# Nanobody changes against a Lentilactobacillus SnoaL-like domain-containing protein

Target sequence: MSEKEQTINQYFQLSDQASKSQAALHSIIELFADDAEIFGATGETCAGTKAITNFFTDFFNRNVKLKHLCHVFMADNHYKAEWAVSGQKKTGDLFALHGYDTYEFDSTNHIKYLKVTIAN

Starting nanobody, numbered sequentially along the chain: QVQLQESGGGLEQPGGSLRLSCATSGVPSRRLIMGWYRQAPGKQRELVATFSSRLGADYADFVEGRFTISRDNAKNTVYLQMNGLRPEDTAVYYCHAARWNVATLEELHYWGQGTQVTVSS

Modelled complex:
Amino acid sequence: MSEKEQTINQYFQLSDQASKSQAALHSIIELFADDAEIFGATGETCAGTKAITNFFTDFFNRNVKLKHLCHVFMADNHYKAEWAVSGQKKTGDLFALHGYDTYEFDSTNHIKYLKVTIAN
Amino acid sequence: QVQLQESGGGLEQPGGSLRLSCATSGVPSRRLIMGWYRQAPGKQRELVATFSSRLGADYADFVEGRFTISRDNAKNTVYLQMNGLRPEDTAVYYCHAARWNVATLEELHYWGQGTQVTVSS
Repeated sequence: MSEKEQTINQYFQLSDQASKSQAALHSIIELFADDAEIFGATGETCAGTKAITNFFTDFFNRNVKLKHLCHVFMADNHYKAEWAVSGQKKTGDLFALHGYDTYEFDSTNHIKYLKVTIAN
Repeated sequence: QVQLQESGGGLEQPGGSLRLSCATSGVPSRRLIMGWYRQAPGKQRELVATFSSRLGADYADFVEGRFTISRDNAKNTVYLQMNGLRPEDTAVYYCHAARWNVATLEELHYWGQGTQVTVSS
């Protein structure tokens, strides 16, 4: 398993824990480069440590339970992940989503680019 | 193995100041969520302040701006500057650290042995 594939698997493992563990929240944010960019499924963009910290903090405050399955693969010279998640919002509402991530890494194995797409 | 060592407690008058220190070993403190908790006789241990590189500083409401948490990465040491001390601040103060262990999929917690802070009435 490549170092980049390990990082992506950690990202999903941490995503399942970050709503109930500040250490997991800290660790998922640590996977990103200081100048990383996230392109979210609803068109939002986050660039840099402060924006990414706020993005994940807000996300895990709103989504109190998450369980992911993921499959990491290579396509178009990028690491990608197909994922499915079941979740519960803070309001109590249940949801399930299916999607794909595209990743780029910097030279220190930190995520520099993440694009999230919801599949239907 | 992470170890935490507190120092800097003592006896002070109301309105006075103390600076607590917590030295970490085993893991660089920048990779930890560091915190201070306190426990007065007959009370439950309560959070005072937390600090981490990604999440910043956060304080319990009772601190009311009197305490400041900070970190010196070169020394792997976290500080709690306590100003405007009140008799209600009398407690054993514990350094705390947390991190996520990806190998075991669990949040790990580490505690110091505590340092006594006493504010005369």

The structures and binding effects described here, however plausible, are computed rather than measured.

## R31->K, W100->F, L105->N

The starting design is our template, the best so far. Its R31 grazes target H26, W100 rests against L14, Q17, S21, A23 and A24, and L105 meets Q13. Are these changes a predicted gain, loss or wash?

A gain, and this candidate becomes the template. K31 still grazes H26, F100 keeps tryptophan's partners, and N105 moves to Q17. Binder S52, S53 and V102 add contacts with target H26, E30 and Q13, respectively. A smaller ring apparently suffices, though no single change can take credit.

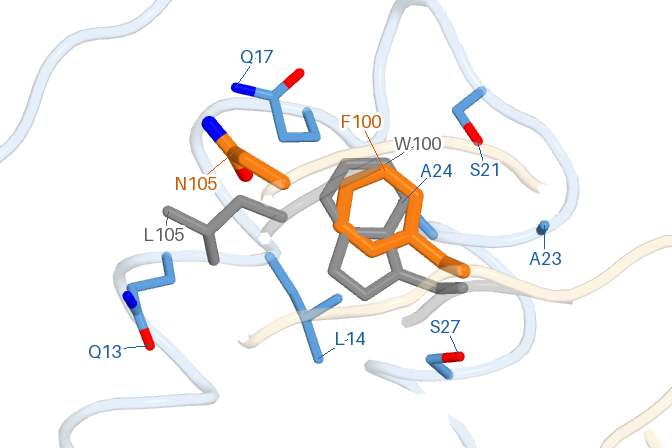
W100->F and L105->N near target Q13, L14, Q17 and A23, with old side chains gray, new ones orange and target residues blue. In every panel, a dashed line is a polar contact in that particular model; some don't hold up in repeat predictions, and the text doesn't count them.

## K31->V, F100->L, E107->Q

K31 brushes target H26, F100 covers the patch around L14, and E107 hydrogen-bonds to S21 beside A23. Would this candidate be expected to hold more firmly?

No, far less firmly, and no reliable pose emerges. Losing the ring or the acidic charge could be responsible.

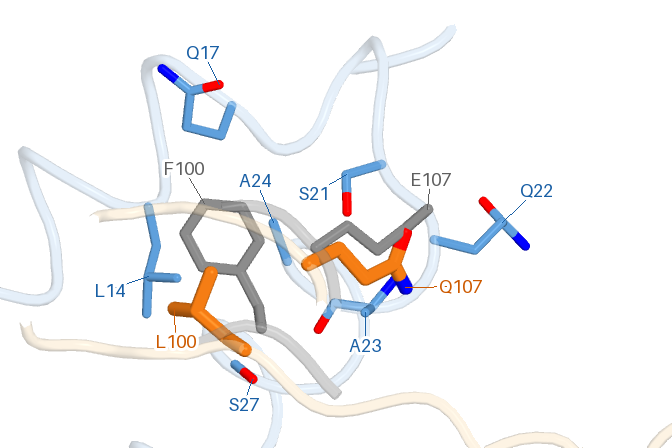
F100->L and E107->Q overlaid on the template's pose, near target L14, S21 and A23.

## R30->K, R99->G, F100->R, N105->S

R30 skims target H26 and E30, R99 skims A23, F100 covers the L14 patch, and N105 meets Q17. Is this candidate predicted to improve on the template?

No, it is a large step backward, with uncertain placement. Arginine may suit the leucine and alanines poorly, and glycine may loosen CDR3, the third binding loop.

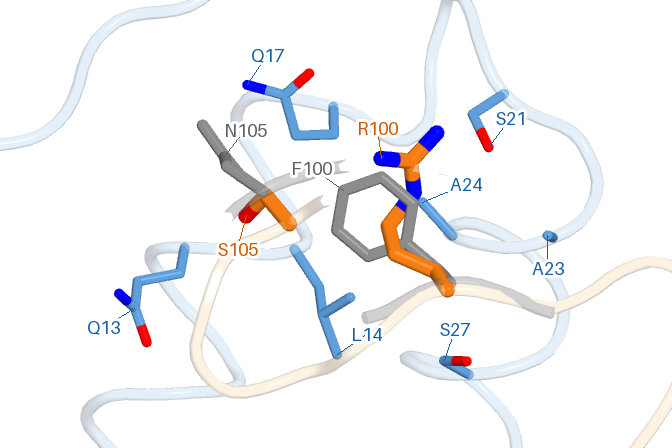
F100->R and N105->S overlaid on the template's pose, near target L14, Q17 and A23.

## S53->Y, F100->N, N105->Q

S53 hydrogen-bonds to target H26 and E30, while F100 and N105 flank Q17. What is the forecast: gain, loss or wash?

A heavy loss, without a dependable pose. Small, polar asparagine probably cannot replace the ring's surface, and tyrosine may crowd position 53.

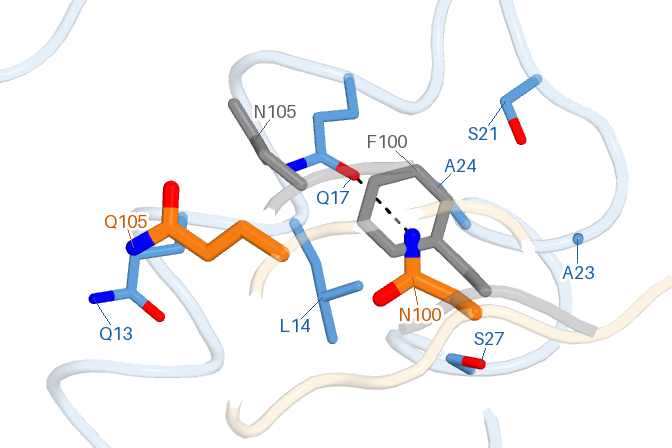
F100->N and N105->Q near target Q13, L14, Q17 and A23.

## R54->K, R99->I, F100->Y

R54, in CDR2, lies along target H26, I29 and E30, forms salt bridges with E30 and D34, and hydrogen-bonds to T49 and the F32 backbone. R99 grazes A23, and F100 covers the L14 patch. Would these changes tighten the modelled grip?

No, it stays about as firm. K54 keeps the packing and the D34 bridge, drops the other polar links, and gains a backbone hydrogen bond with target T53. I99 remains marginal, and Y100 keeps every partner but S21. Binder S53 loses its E30 bond, while R30 gains a backbone bond to H26. Retaining a positive charge and a ring plausibly preserves the essentials.

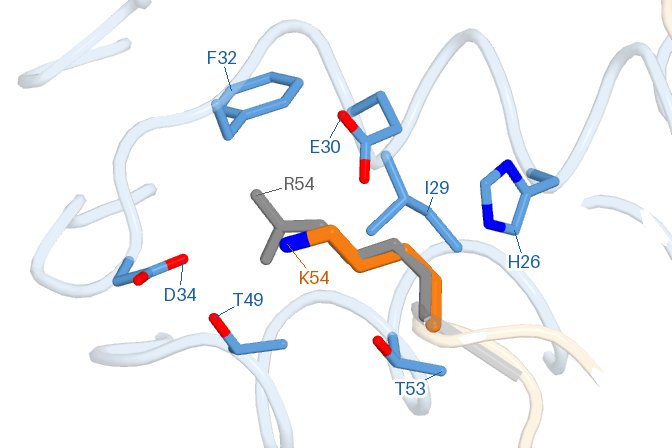
R54->K among target H26, I29, E30, D34 and T53.

## S53->H

Binder S53 hydrogen-bonds to target H26 and E30. Does histidine make a predicted improvement?

No, the two are roughly equal. H53 only brushes those residues, while binder R54 gains a backbone bond to H26. Serine's bonds seem dispensable, or compensated.

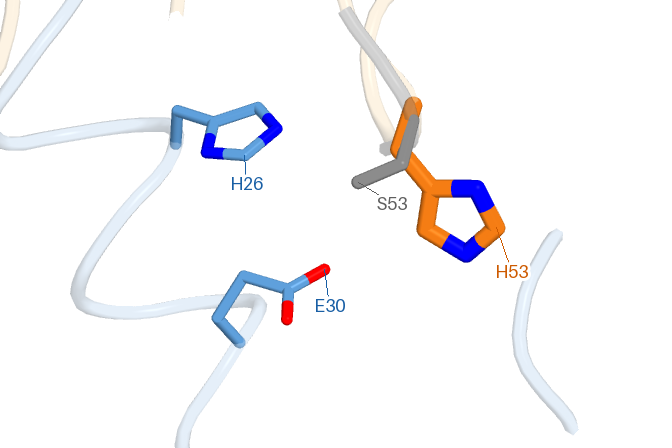
S53->H beside target H26 and E30.

## R30->K, S52->L, S53->L, N105->D

R30 grazes target H26 and E30, S52 rests on H26, S53 bonds to both, and N105 meets Q17. Does the calculation give a gain, loss or wash?

A large loss. K30 makes a backbone bond to H26 and D105 bonds to Q17, but CDR2 shifts. L52 merely skims Q22, L53 meets L25 and T53, binder R54 stops packing against H26 and E30, and L55 trades L25 for T53. The added leucines may be too bulky against this helix.

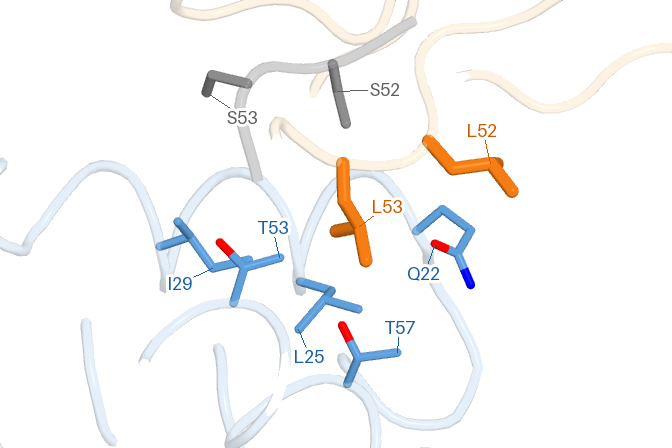
S52->L and S53->L near target Q22, L25 and T53, with the old binder overlaid on the new pose.

## S52->N, L55->F, F100->R

S52 touches target H26, L55 touches L25 and H26, and F100 covers the L14 patch. Would this candidate be predicted to bind more firmly?

No, much less firmly, and its position is unresolved. Crowding near H26 and a charge replacing the ring are both suspects.

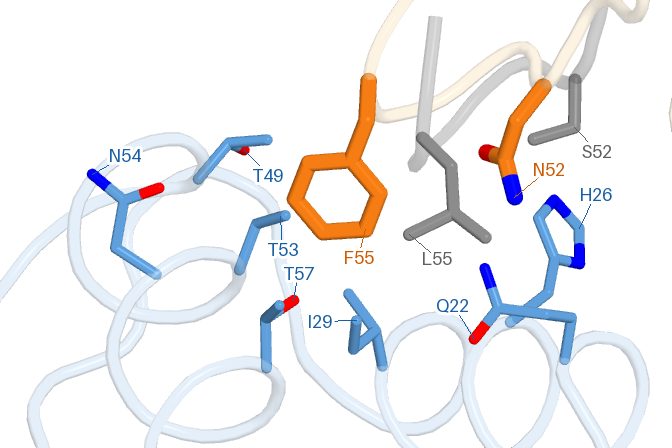
S52->N and L55->F overlaid on the template's pose, near target Q22, H26 and T53.

## S53->T, R54->K, F100->M, E107->P

S53 and R54 make polar links around target E30, F100 covers the L14 patch, and E107 bonds to S21. Is an improvement expected?

No, a major setback, with no trustworthy pose. Lysine at 54 is tolerated in an earlier candidate, so suspicion leans toward the lost ring or proline, which cannot make glutamate's side-chain bond.

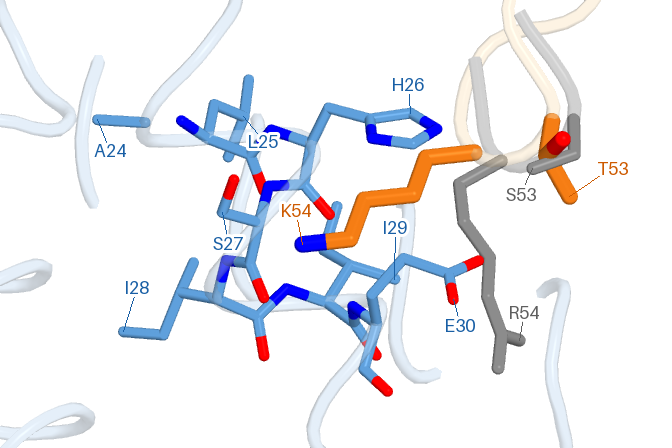
S53->T and R54->K overlaid on the template's pose, near target H26, I29 and E30.

## E107->I

Binder E107 hydrogen-bonds to target S21 and leans on A23. Is isoleucine a predicted gain, loss or wash?

A severe loss: this change alone leaves no credible pose. Isoleucine cannot accept serine's hydrogen bond, suggesting that this polar link helps anchor CDR3.

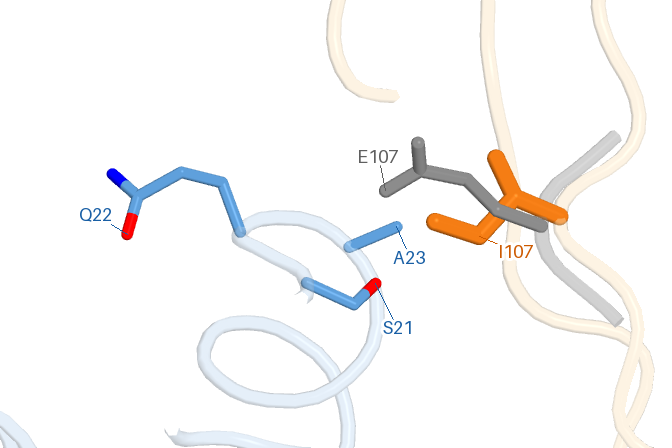
E107->I overlaid on the template's pose, beside target S21, Q22 and A23.

## K31->A, R54->K, L55->I, N105->G

K31 grazes target H26, R54 bridges to E30 and D34, L55 rests on L25 and H26, and N105 meets Q17. Would the computed hold be firmer?

No, far weaker, and the placement is doubtful. Isoleucine branches close to the backbone and may fit badly at 55, but the changes cannot be separated.

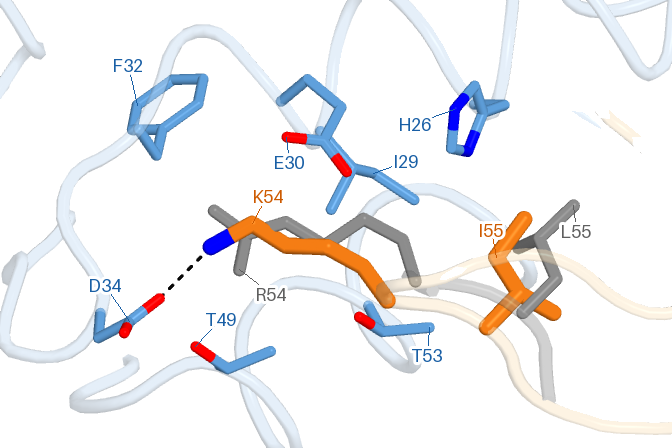
R54->K and L55->I near target H26, I29, E30 and D34.

## R30->E

Binder R30 lightly touches target H26 and E30. Is reversing its charge predicted to improve the template?

No, the result is about level. The glutamate stays peripheral, probably explaining why charge matters little here. Binder R54 adds a hydrogen bond to H26, and V102 and N105 to Q13, without clear benefit.

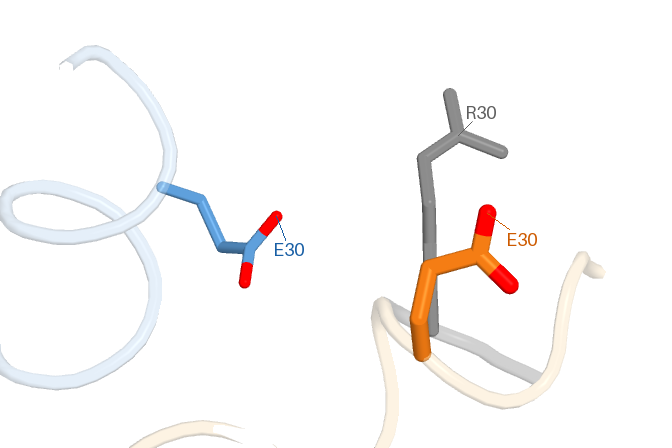
Binder R30->E beside target E30.

## N105->Y

Binder N105 sits against target Q17. Does tyrosine bring a modelled gain, loss or wash?

A loss. Y105 touches both Q13 and Q17, so the contacts do not explain the decline. These polar glutamines may prefer a smaller partner.

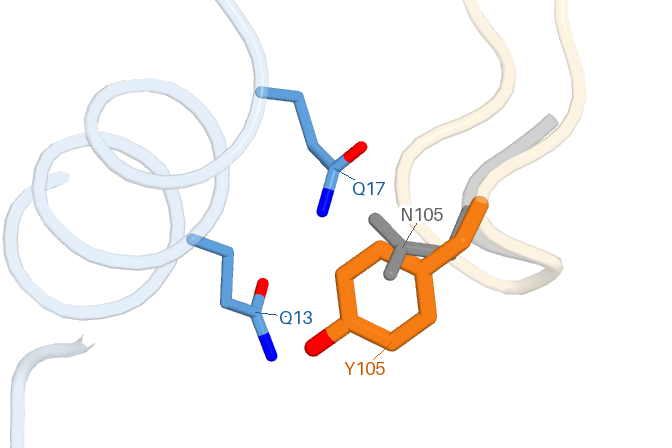
N105->Y beside target Q13 and Q17.

## E107->D

Binder E107 bonds to target S21 and touches A23. Would a shorter acid be expected to hold more firmly?

No, about as firmly as before. D107 keeps the S21 bond but leaves A23. Taken with isoleucine's result, this suggests the acidic group matters more than the packing.

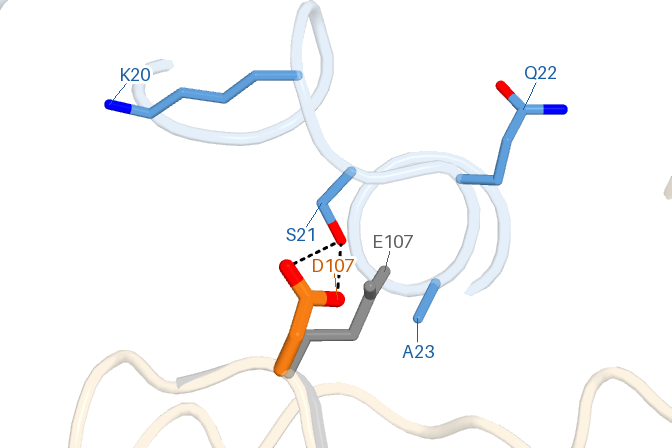
E107->D near target K20, S21 and A23.

## R30->F

Binder R30 has only glancing contact with target H26 and E30. Is phenylalanine a predicted improvement?

No, it is roughly equal. F30 also just skims them, and binder S53 loses its E30 bond. The ring apparently finds little to rest on.

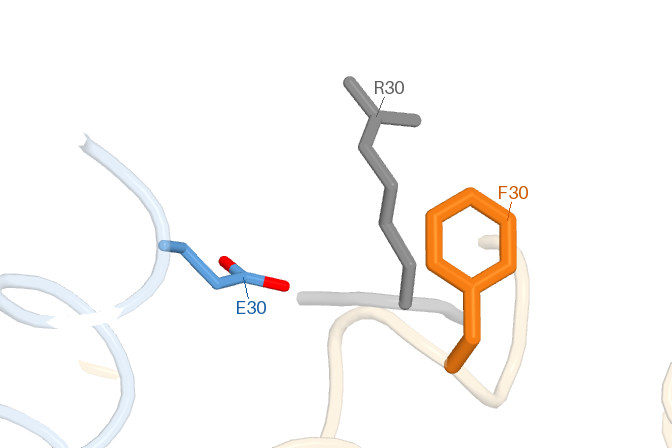
Binder R30->F beside target E30.

## L55->V

Binder L55 nestles against target L25 and H26. Is valine forecast as a gain, loss or wash?

A large loss. V55 only grazes target T53. Binder S53 loses its H26 bond, R54 its H26 packing and V102 its Q10 contact, though E107 gains a bond to the A23 backbone. Leucine's reach and shape probably help seat CDR2.

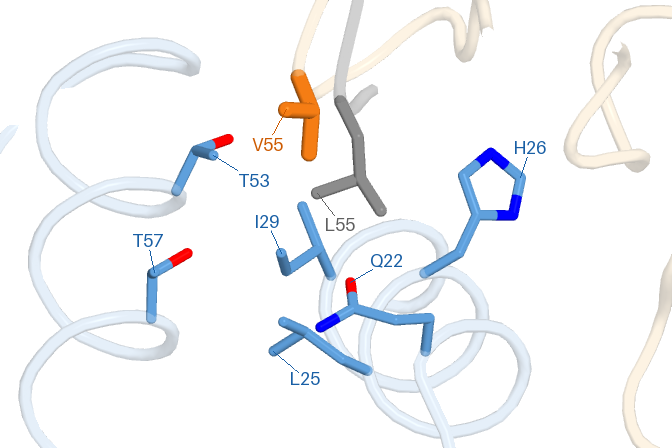
L55->V near target L25, H26 and T53.

## A98->Y

Binder A98, in CDR3, has no lasting contact with the target. Would tyrosine strengthen the predicted hold?

Yes, and this candidate becomes the template. Y98 reaches target A23, probably covering a small nonpolar surface that alanine is too short to touch.

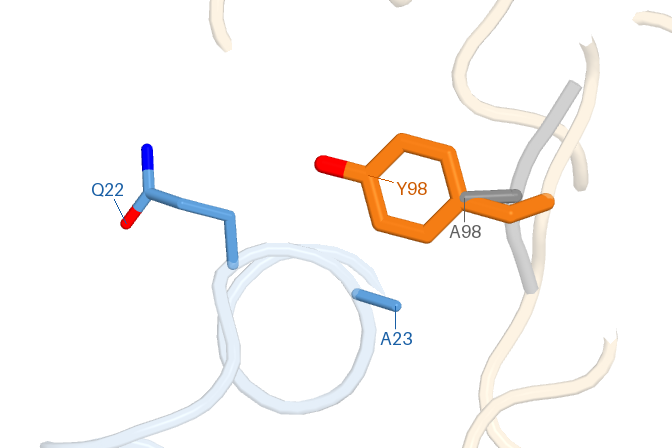
A98->Y beside target Q22 and A23.

## L32->M, S52->A, R54->K, V102->L

L32 makes no steady contact, S52 rests on target H26, R54 spans H26 to T49 with bridges to E30 and D34, and V102 meets Q13 and L14. Is this candidate predicted to beat the template?

Yes, and it takes over. M32 brushes H26, A52 keeps that contact, and K54 retains only I29, T49 and the D34 bridge. L102 adds Q10 and a backbone bond to Q13. Binder R30 and N105 gain bonds to H26 and Q13, respectively, while S53 loses its H26 bond and L55 leaves L25. Leucine's longer reach may help, but no change is isolated.

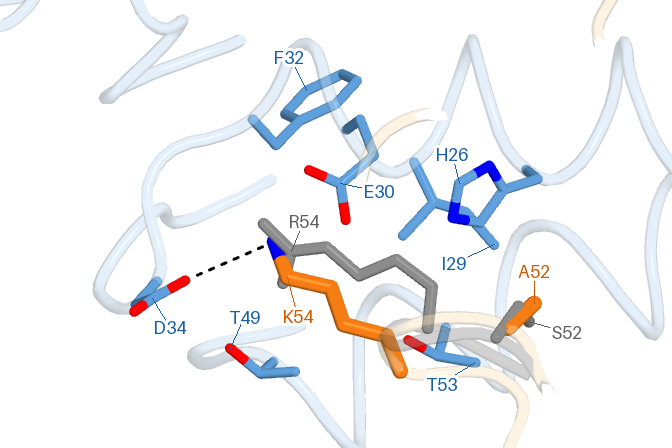
R54->K and S52->A near target H26, I29, D34 and T49.

## What does this target want from a binder?

The best design overall is predicted to be far better than the start, with a confidently modelled interface. It carries R31->K, L32->M, S52->A, R54->K, A98->Y, W100->F, V102->L and L105->N.

Its sequence: QVQLQESGGGLEQPGGSLRLSCATSGVPSRKMIMGWYRQAPGKQRELVATFASKLGADYADFVEGRFTISRDNAKNTVYLQMNGLRPEDTAVYYCHAYRFNLATNEELHYWGQGTQVTVSS

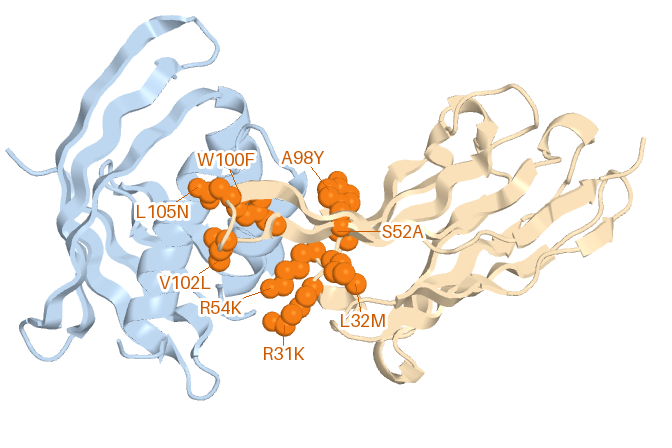
The final complex, target pale blue and binder pale orange, with changed side chains as orange spheres.

In CDR3, the predictions favor an aromatic ring at 100 over target L14, A23 and A24, tyrosine at 98 against A23, and an acid at 107 bonded to S21. Leucine at 102 and asparagine at 105 suit the helix around Q13, though both arrive with other changes.

Around target H26, they favor a small residue at 52 and leucine at 55, alongside the untested I33. Binder position 54 keeps a positive charge facing D34, while position 30 accepts varied chemistry.

The predictions argue against valine at 55, tyrosine at 105 and isoleucine at 107. Bulk at 52 and nonaromatic residues at 100 also look risky, although that evidence comes only from combined changes.